Tuning an antibody Fv against a soybean hydrolase-like protein

The starting design was an antibody Fv modelled against a KANL3/Tex30 alpha/beta hydrolase-like domain-containing protein from Glycine subgenus Soja. The target sequence may represent just one domain.

Target: MVACMKDINVSAVVCLGYPLKGINGAVRDETLLQLTVPTKFVQGSKDALCPLEKLEATRKKMKVPNELHVIDGGDHSFKIGKKHLQANNSTQDEAEDVAVQAIAAFFFRSLEG

Starting design: VH: QVQLVQSGAEVKKPGSSVKVSCKASGGTLRVYVISWVRQAPGQGLEWMGWIGQDFGGPNYAQKFQGRVIITADESSNTAYMELNSLKSEDTAVYYCAKLSLRLRDGGGGIYPPGLDIWGQGTMVTVSS VL: DIVLTQTPLSLPVSLGDQASISCRSSQSLVDSNGDTSLHWYLQKPGQSPKLLIYKVSDRASGVPDRFSGSGSGTDFTLKISRVEAEDLGVYFCSQSDSILRTTFGAGTKLELK

Here is the predicted structure of the unmutated complex.
């Protein structure tokens, strides 16, 4: 997923649940490696389409500043199981709000640049 | 639900310093912007500065530059405001307040929707 | 630095009256995205301020529809269609810029005649 901070230029990118595993389970990082702007990932820790270990490997190869926000217990739709929420004394809405604020902070820093 | 709880009232002498705490619960301080706002008795609101670990702060109002230090401690989920070289004019209620930036529809940026959660205030009295 | 000028500074009313409070900015508050970060707060006696209206006209959660905000550019108005006892207190307008610096108007005290 690609987001533009203003209509006239792409200043930064946020990737929400990037499906890093492609056909045959191969890593689909070609587009990510070509990015030329600061990039933020938001990823569920239980997202089977994007194992965090493989995402970390891709992030290290990227030539642009990049950062990651993990939704602890979140699947590919960022849904967190009730047991996990109870164990962490949290709610789905709180986890989503934290993720939104992390994205907002990333955009704020990127506009400052 | 995010809540901000501030430290208790303080009585200070001119020339000293005060450090007011603001503990957040129901949220992670790192992802928020915490502003400090003061109000002298019978007077209006005066913005002092903000801190947001992920936002690249602190940022201070020019009037307080050099006298105010705003910090945050992630491990205790607490923000602090320290005001140095106190004068009688610094007698006020000091508030912390949270700003949560909003994303624009259509992905075109962010906007500040105002200070939506306020601490209860901390009275600081500066007298001889 | 942006200055916000509120008028009147004191507004005596009877319960059930319509009330109107003005906030004028020393310069346009329209940002590069066309948004206006002009907000209104109510501070009831002995309480912290509470956000009432944000982005000129949007009511914060739980705010009754008798409160409305309007305006553009440099001139803004808060209206209360029927004043109730719980509406008494001091109203502040406020603005925040793109680096989150904030200014407040001096306040308008809404009080009984």
């Amino acid at each position: 997923m690609v987001a533009c901070m203003k209509d006239i230029n792409v200043s930064a990118v946020v990737c929400l649940g990037y499906p890093l595993k492609g056909i045959n389970g191969a890593v689909r990082d070609e587009t990510l490696l070509q990015l030329t702007v600061p990039t933020k990932f938001v990823q569920g820790s239980k997202d089977a389409l994007c194992p965090l270990e493989k995402l970390e490997a891709t992030r290290k190869k990227m030539k642009v500043p990049n950062e990651l926000h993990v939704i602890d217990g979140g699947d590919h739709s960022f849904k967190i199981g009730k047991k996990h929420l109870q164990a962490n004394n949290s709610t789905q809405d709180e986890a989503e709000d934290v993720a939104v604020q992390a994205i907002a902070a990333f955009f704020f820093r990127s506009l400052e640049g | 639900q995010v809540q901000l709880v501030q430290s208790g009232a303080e009585v200070k002498k001119p020339g000293s310093s005060v450090k007011v705490s603001c503990k957040a619960s129901g949220g992670t301080l790192r992802v928020y912007v915490i502003s400090w706002v003061r109000q002298a008795p019978g007077q209006g609101l005066e913005w002092m500065g903000w801190i947001g670990q992920d936002f690249g702060g602190p940022n201070y109002a020019q009037k307080f530059q050099g006298r105010v230090i705003i910090t945050a401690d992630e491990s205790s989920n607490t923000a602090y405001m320290e005001l140095n070289s106190l004068k009688s004019e610094d007698t006020a209620v000091y508030y912390c307040a949270k700003l949560s930036l909003r994303l624009r529809d259509g992905g075109g940026g962010i906007y500040p929707p105002g200070l939506d959660i306020w601490g209860q205030g901390t009275m600081v009295t500066v007298s001889s | 630095d942006i200055v916000l000028t509120q008028t009147p500074l004191s507004l005596p009313v009877s319960l059930g009256d319509q009330a109107s409070i003005s906030c004028r900015s020393s310069q346009s508050l329209v940002d590069s995205n066309g948004d206006t970060s002009l907000h209104w707060y109510l501070q009831k006696p002995g309480q912290s301020p509470k956000l009432l209206i944000y982005k000129v006209s949007d009511r914060a959660s739980g705010v009754p529809d008798r409160f409305s905000g309007s305006g553009s550019g440099t001139d803004f108005t808060l209206k209360i269609s029927r004043v109730e006892a719980e509406d008494l207190g001091v109203y502040f307008c406020s603005q925040s810029d793109s680096i989150l610096r904030t200014t407040f108007g001096a306040g308008t005290k809404l009080e009984l005649k």

All structures here were computed, and each outcome reflects a prediction of interface quality, with nothing measured. Binder residues carry H: or L: for the heavy or light chain and are numbered sequentially along each; target residues have no prefix.

The Fv lay along a helical stretch of the target. At one end, H:V31 rested on V98 and Q101, while H:Y32 packed on Q101 and hydrogen-bonded to D97. From CDR-H3, H:L101 made a backbone hydrogen bond with Q101 and touched A104, H:L103 covered V100, I103, A104 and F107, and H:I110 met A104, F107 and F108. H:W50, H:F55 and L:L100 also gathered around F108, with H:F55 extending to A105, and H:D54 made a backbone hydrogen bond with R109. Each variant was compared with the parent, the best design up to that point.

The first variant combined H:G26→N and L:L100→R, and its predicted affinity was lower. In the parent, H:G26 only grazed E94, whereas L:L100 in CDR-L3 lay against F108. A charged arginine is plausibly a poor substitute in that nonpolar cluster, but the variant could not be placed reliably, so its contacts are unknown.

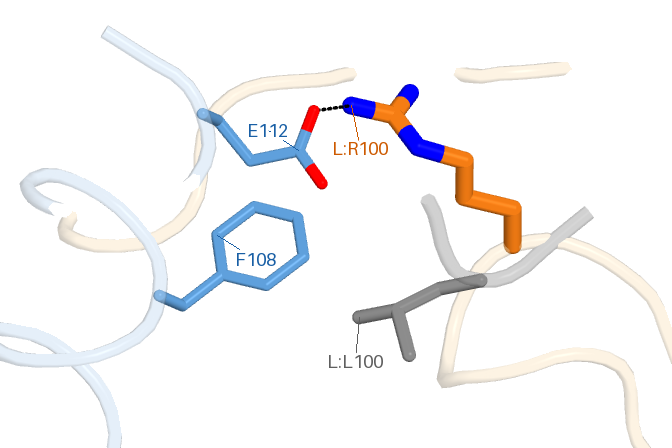
L:L100→R near F108 and E112, with the old side chain gray, the new one orange and target residues blue. Only one of the repeated predictions is pictured each time, with dashes for its possible hydrogen bonds; the text follows the consensus of the predictions, so the two can differ.

H:G109→I with L:I99→T left predicted affinity about the same. The new isoleucine in CDR-H3 made a backbone hydrogen bond with D7, where glycine had no consistent contact, and the threonine, like its predecessor, only brushed F108. L:S32 gained a hydrogen bond to N9 while H:L103 lost F107, so gains and losses may have cancelled. The parent was kept.

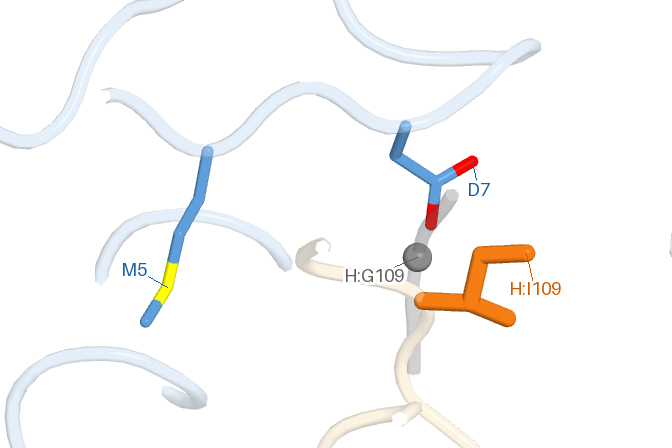
H:G109→I beside M5 and D7.

Together, H:G108→F, L:I99→L and L:L100→T were predicted to destabilize the complex. No dependable pose emerged. H:G108 had made no lasting contact and L:I99 was peripheral, but threonine offers less nonpolar surface than the leucine that had met F108. A phenyl ring in the glycine-rich part of CDR-H3 might also have restricted the loop.

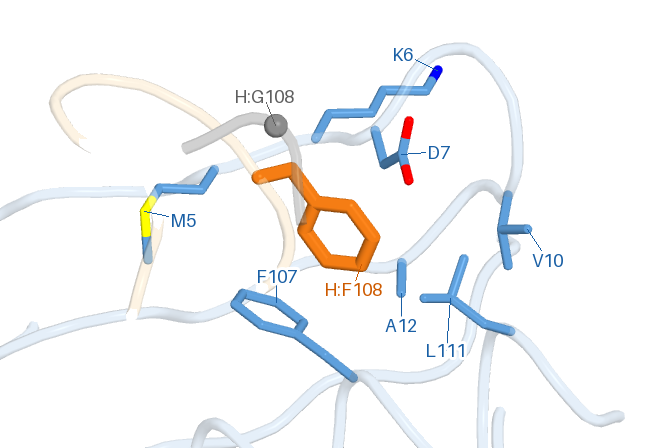
H:G108→F with nearby target residues, including M5, K6, D7 and F107.

With H:D54→I, H:L103→G and H:G107→T, predicted affinity fell sharply. Glycine removed the whole side chain that had spanned V100, I103, A104 and F107, which seems the likeliest cause. However, H:D54 had also bonded to R109, and H:G107, though free of steady contacts, may have helped the loop turn. The pose was too uncertain to separate these possibilities.

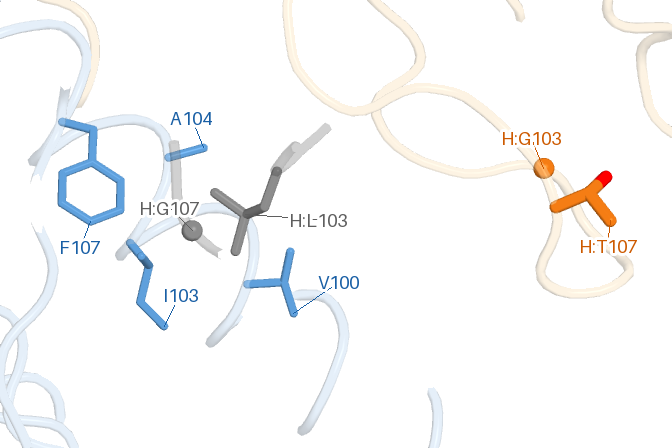
H:L103→G and H:G107→T near V100, I103, A104 and F107, with the variant laid onto the parent's pose.

The combination of H:F55→V, L:S32→H and L:I99→N gave a lower predicted affinity. Again the placement was unreliable. The two light-chain positions had contributed little contact, but H:F55 in CDR-H2 had covered A105 and F108, and a short, branched valine probably could not span both.

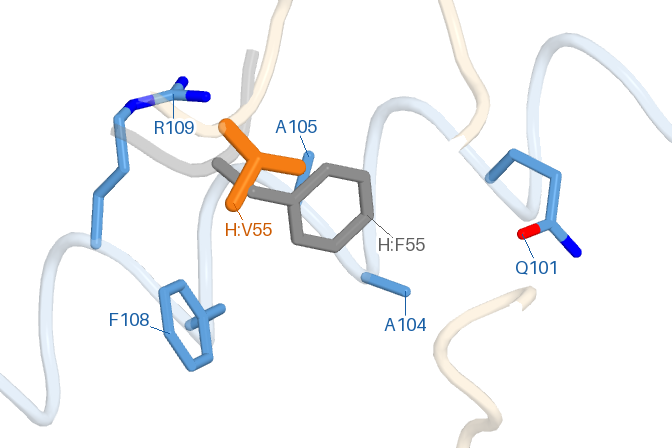
H:F55→V facing A104, A105, F108 and R109.

H:L101→N, L:N33→F and L:I99→F were predicted to destabilize the complex severely. The model found no convincing arrangement. Asparagine could in principle keep the backbone bond to Q101, but its polar amide is ill suited to replacing leucine against the methyl group of A104. The two phenylalanines also added bulk where the parent had little or no contact.

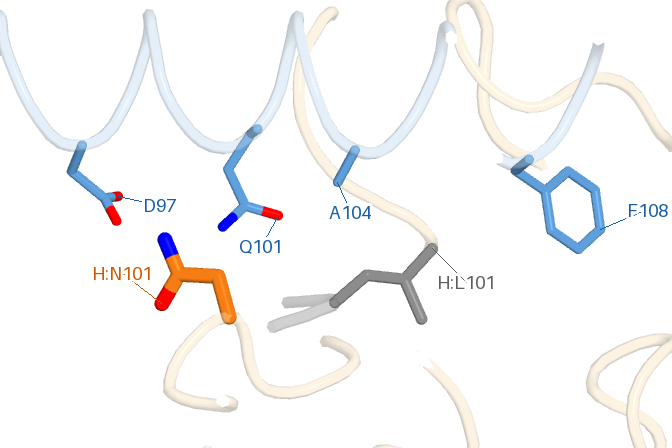
H:L101→N near D97, Q101, A104 and F108, with the variant laid onto the parent's pose.

Next came H:G26→S, H:P58→A and L:N33→H, and predicted affinity rose. The serine still only skimmed E94, and H:58 stayed clear of the target. The visible change was in CDR-L1, where asparagine had no steady partner but histidine hydrogen-bonded to D7 and N9 and packed on I8 and N9. Its ring can both donate and accept hydrogen bonds while offering a flat face, a good match for this largely polar loop. L:S32 also bonded to N9, although H:L103 lost A104 and F107. Histidine was the likely contributor, and all three mutations passed into the new parent.

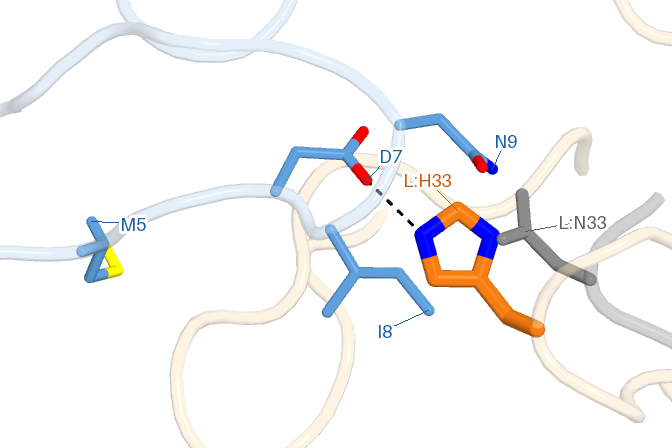
L:N33→H beside M5, D7, I8 and N9.

Predicted affinity fell with H:F55→S, H:L103→F and the reversion L:H33→N. Serine gave up the packing on A104, A105 and F108, and asparagine lost the hold on D7, I8 and N9. The Fv adopted a different pose, in which H:F103 lay against L16, F78, E96, A99, V100 and I103, where leucine had met M5 and V100. That broader contact apparently did not make up for the two lost anchors.

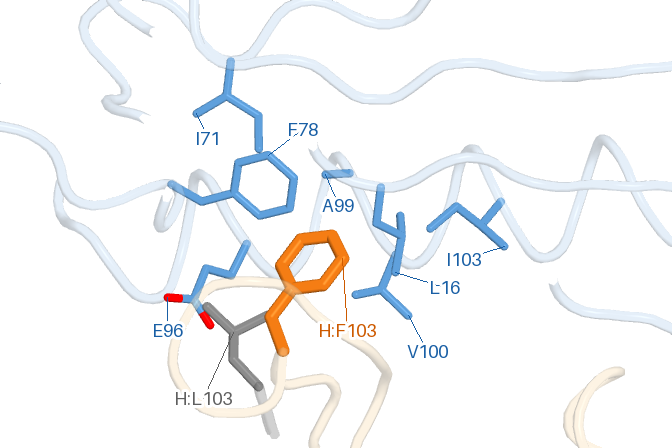
H:L103→F among L16, F78, E96, A99, V100 and I103, with the parent laid onto the variant's pose.

For H:F55→L, H:L103→Q and H:G108→D, predicted affinity was far lower. With no trustworthy pose, only the parent's contacts offer clues. Leucine removed the aromatic ring next to F108, glutamine brought a polar group to the greasy M5 and V100, and aspartate added a negative charge where glycine had skirted K6, D7 and I8.

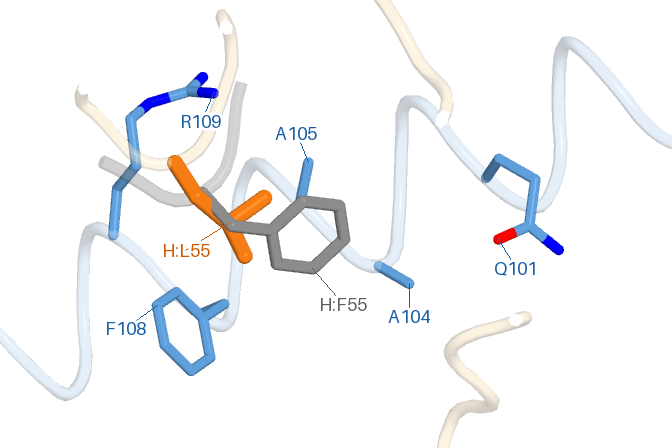
H:F55→L facing A104, A105, F108 and R109.

H:L99→M and L:S98→T made no appreciable difference to predicted affinity. Both were conservative mutations at the margin of the interface: H:99 grazed Q101 before and after, and L:98 kept only a glancing contact with F108. Neither was carried forward.

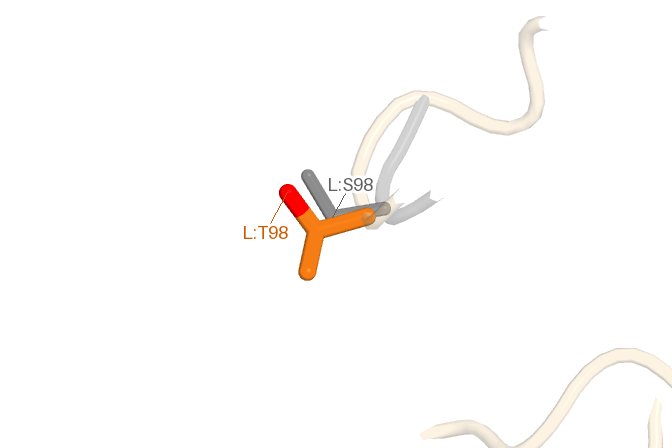
L:S98→T, with no target residue close enough to be drawn.

After H:Y32→K and H:L103→I, predicted affinity was essentially unchanged. Lysine lost the tyrosine's packing on Q101 and found no other partner, while isoleucine kept M5 and V100 and added I103. This suggested that the tyrosine was dispensable and that another aliphatic residue could serve at H:103. The parent stayed as it was.

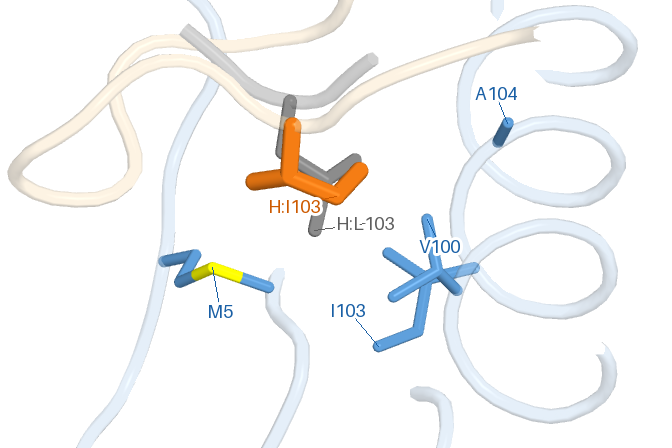
H:L103→I against M5, V100, I103 and A104.

H:S26→W, H:L101→F and L:I99→L were predicted to stabilize the complex. Tryptophan in CDR-H1 packed on E94, which serine had hardly reached. Phenylalanine lay across both Q101 and A104, where leucine had packed only on A104, though the backbone bond to Q101 was absent from this model. L:99 remained marginal. The larger rings probably helped by covering more of the helix, and this variant became the parent.

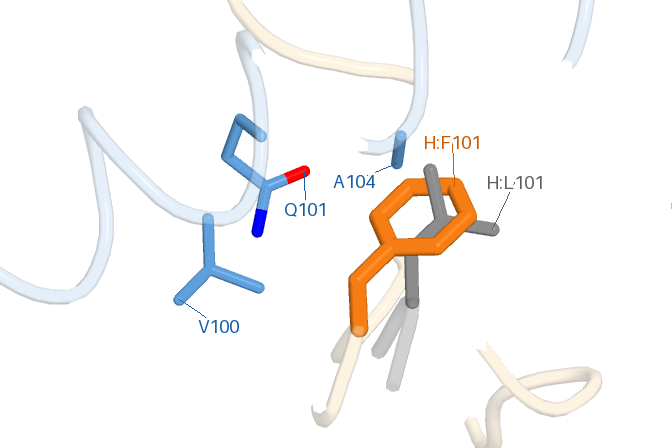
H:L101→F over V100, Q101 and A104.

A variant carrying H:W50→F, H:L103→F and L:L99→D had lower predicted affinity. The smaller ring at H:50 no longer reached F108, and aspartate, replacing a leucine that had brushed F108, sat close to the similarly charged E112. Either could explain the decline. H:F103 retained M5 and V100 and added I103, and H:V31 and L:H33 picked up packing on A102 and N9, respectively, but these gains were evidently insufficient.

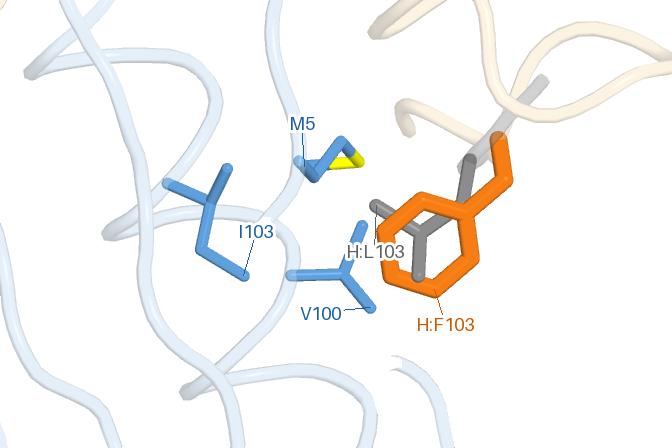
H:L103→F against M5, V100 and I103.

Pairing H:Y32→S with H:G108→N held predicted affinity roughly level. Serine lost the contact with Q101, again at no evident cost, and asparagine stayed at the fringe of K6 and D7, as glycine had. Neither mutation was retained.

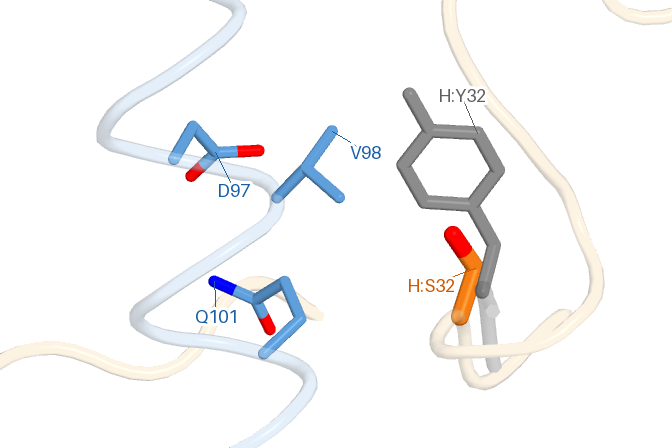
H:Y32→S near D97, V98 and Q101.

Predicted affinity was higher with H:Y32→N and H:Y111→L. Asparagine traded the packing on Q101 for light contact with D97 and Q101, and H:111 in CDR-H3 had no steady contact in either form. The neighboring H:V31 gained A102, but the contacts do not really explain the improvement. Both mutations were carried forward.

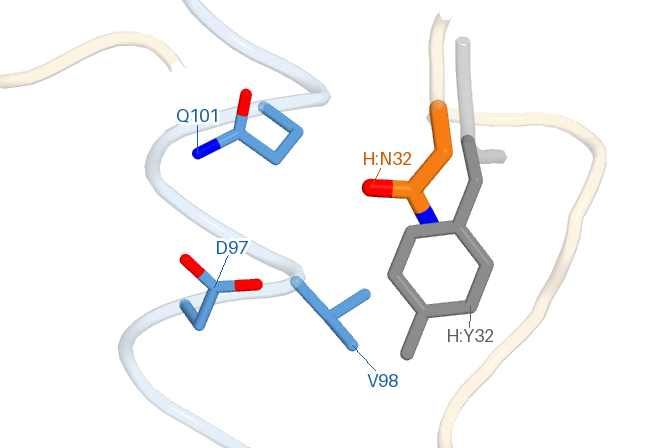
H:Y32→N near D97, V98 and Q101.

Introducing H:G27→R and L:T36→S raised predicted affinity. Glycine had only grazed V98, whereas the arginine residue made a backbone hydrogen bond with E94. A positive charge may suit this acidic end of the helix, although it formed no salt bridge in the model. L:36 made no steady contact before or after. Both mutations were kept.

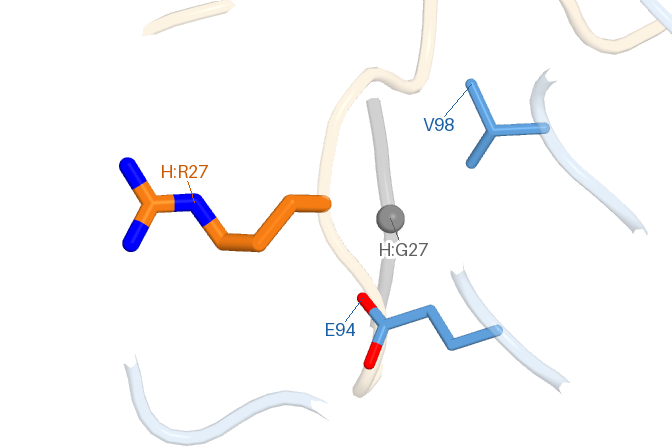
H:G27→R beside E94 and V98.

That variant was the best of the run, with a confidently modelled interface and a predicted affinity far above that of the start. It differed from the starting design by H:G26→W, H:G27→R, H:Y32→N, H:P58→A, H:L101→F, H:Y111→L, L:N33→H, L:T36→S and L:I99→L.

Final design: VH: QVQLVQSGAEVKKPGSSVKVSCKASWRTLRVNVISWVRQAPGQGLEWMGWIGQDFGGANYAQKFQGRVIITADESSNTAYMELNSLKSEDTAVYYCAKLSFRLRDGGGGILPPGLDIWGQGTMVTVSS VL: DIVLTQTPLSLPVSLGDQASISCRSSQSLVDSHGDSSLHWYLQKPGQSPKLLIYKVSDRASGVPDRFSGSGSGTDFTLKISRVEAEDLGVYFCSQSDSLLRTTFGAGTKLELK

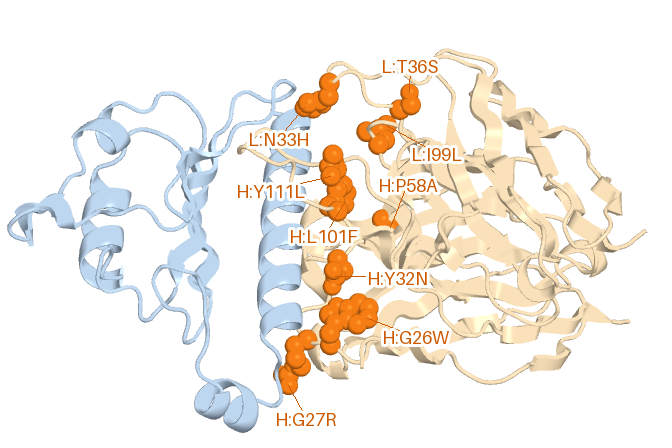
The whole final complex, with the target pale blue, the binder pale orange and side chains that differ from the start as orange spheres.

Since mutations always came in groups, the preferences at individual positions are inferences. The predictions favored a binder that covered the nonpolar face of the helix. That meant large aromatics at H:50 and H:55 and leucine at L:100 around F108, phenylalanine at H:101 over Q101 and A104, and isoleucine at H:110 against A104 and F107. At H:103, they favored leucine or isoleucine against M5, V100 and I103.

Around that core, the predictions favored complementary polar contacts. At the acidic end, H:W26 packed on E94, H:R27 made its backbone bond there and H:K98 formed a salt bridge with D97, while H:T28 and H:V31 covered V98. At the other end, H:D54 kept its backbone bond with R109, and H:F101 again had one with Q101. The loop from K6 to N9 suited hydrogen-bonding side chains, L:H33 and L:S32, along with a flexible CDR-H3 in which H:G107 and H:G109 paired with the K6 backbone and H:I110 made a backbone bond with D7. H:32 did not need its ring. The things to avoid, by these predictions, were smaller or polar side chains around F108, glycine or polar residues at H:101 or H:103, loss of the L:33 histidine, and a negative charge at L:99 next to E112.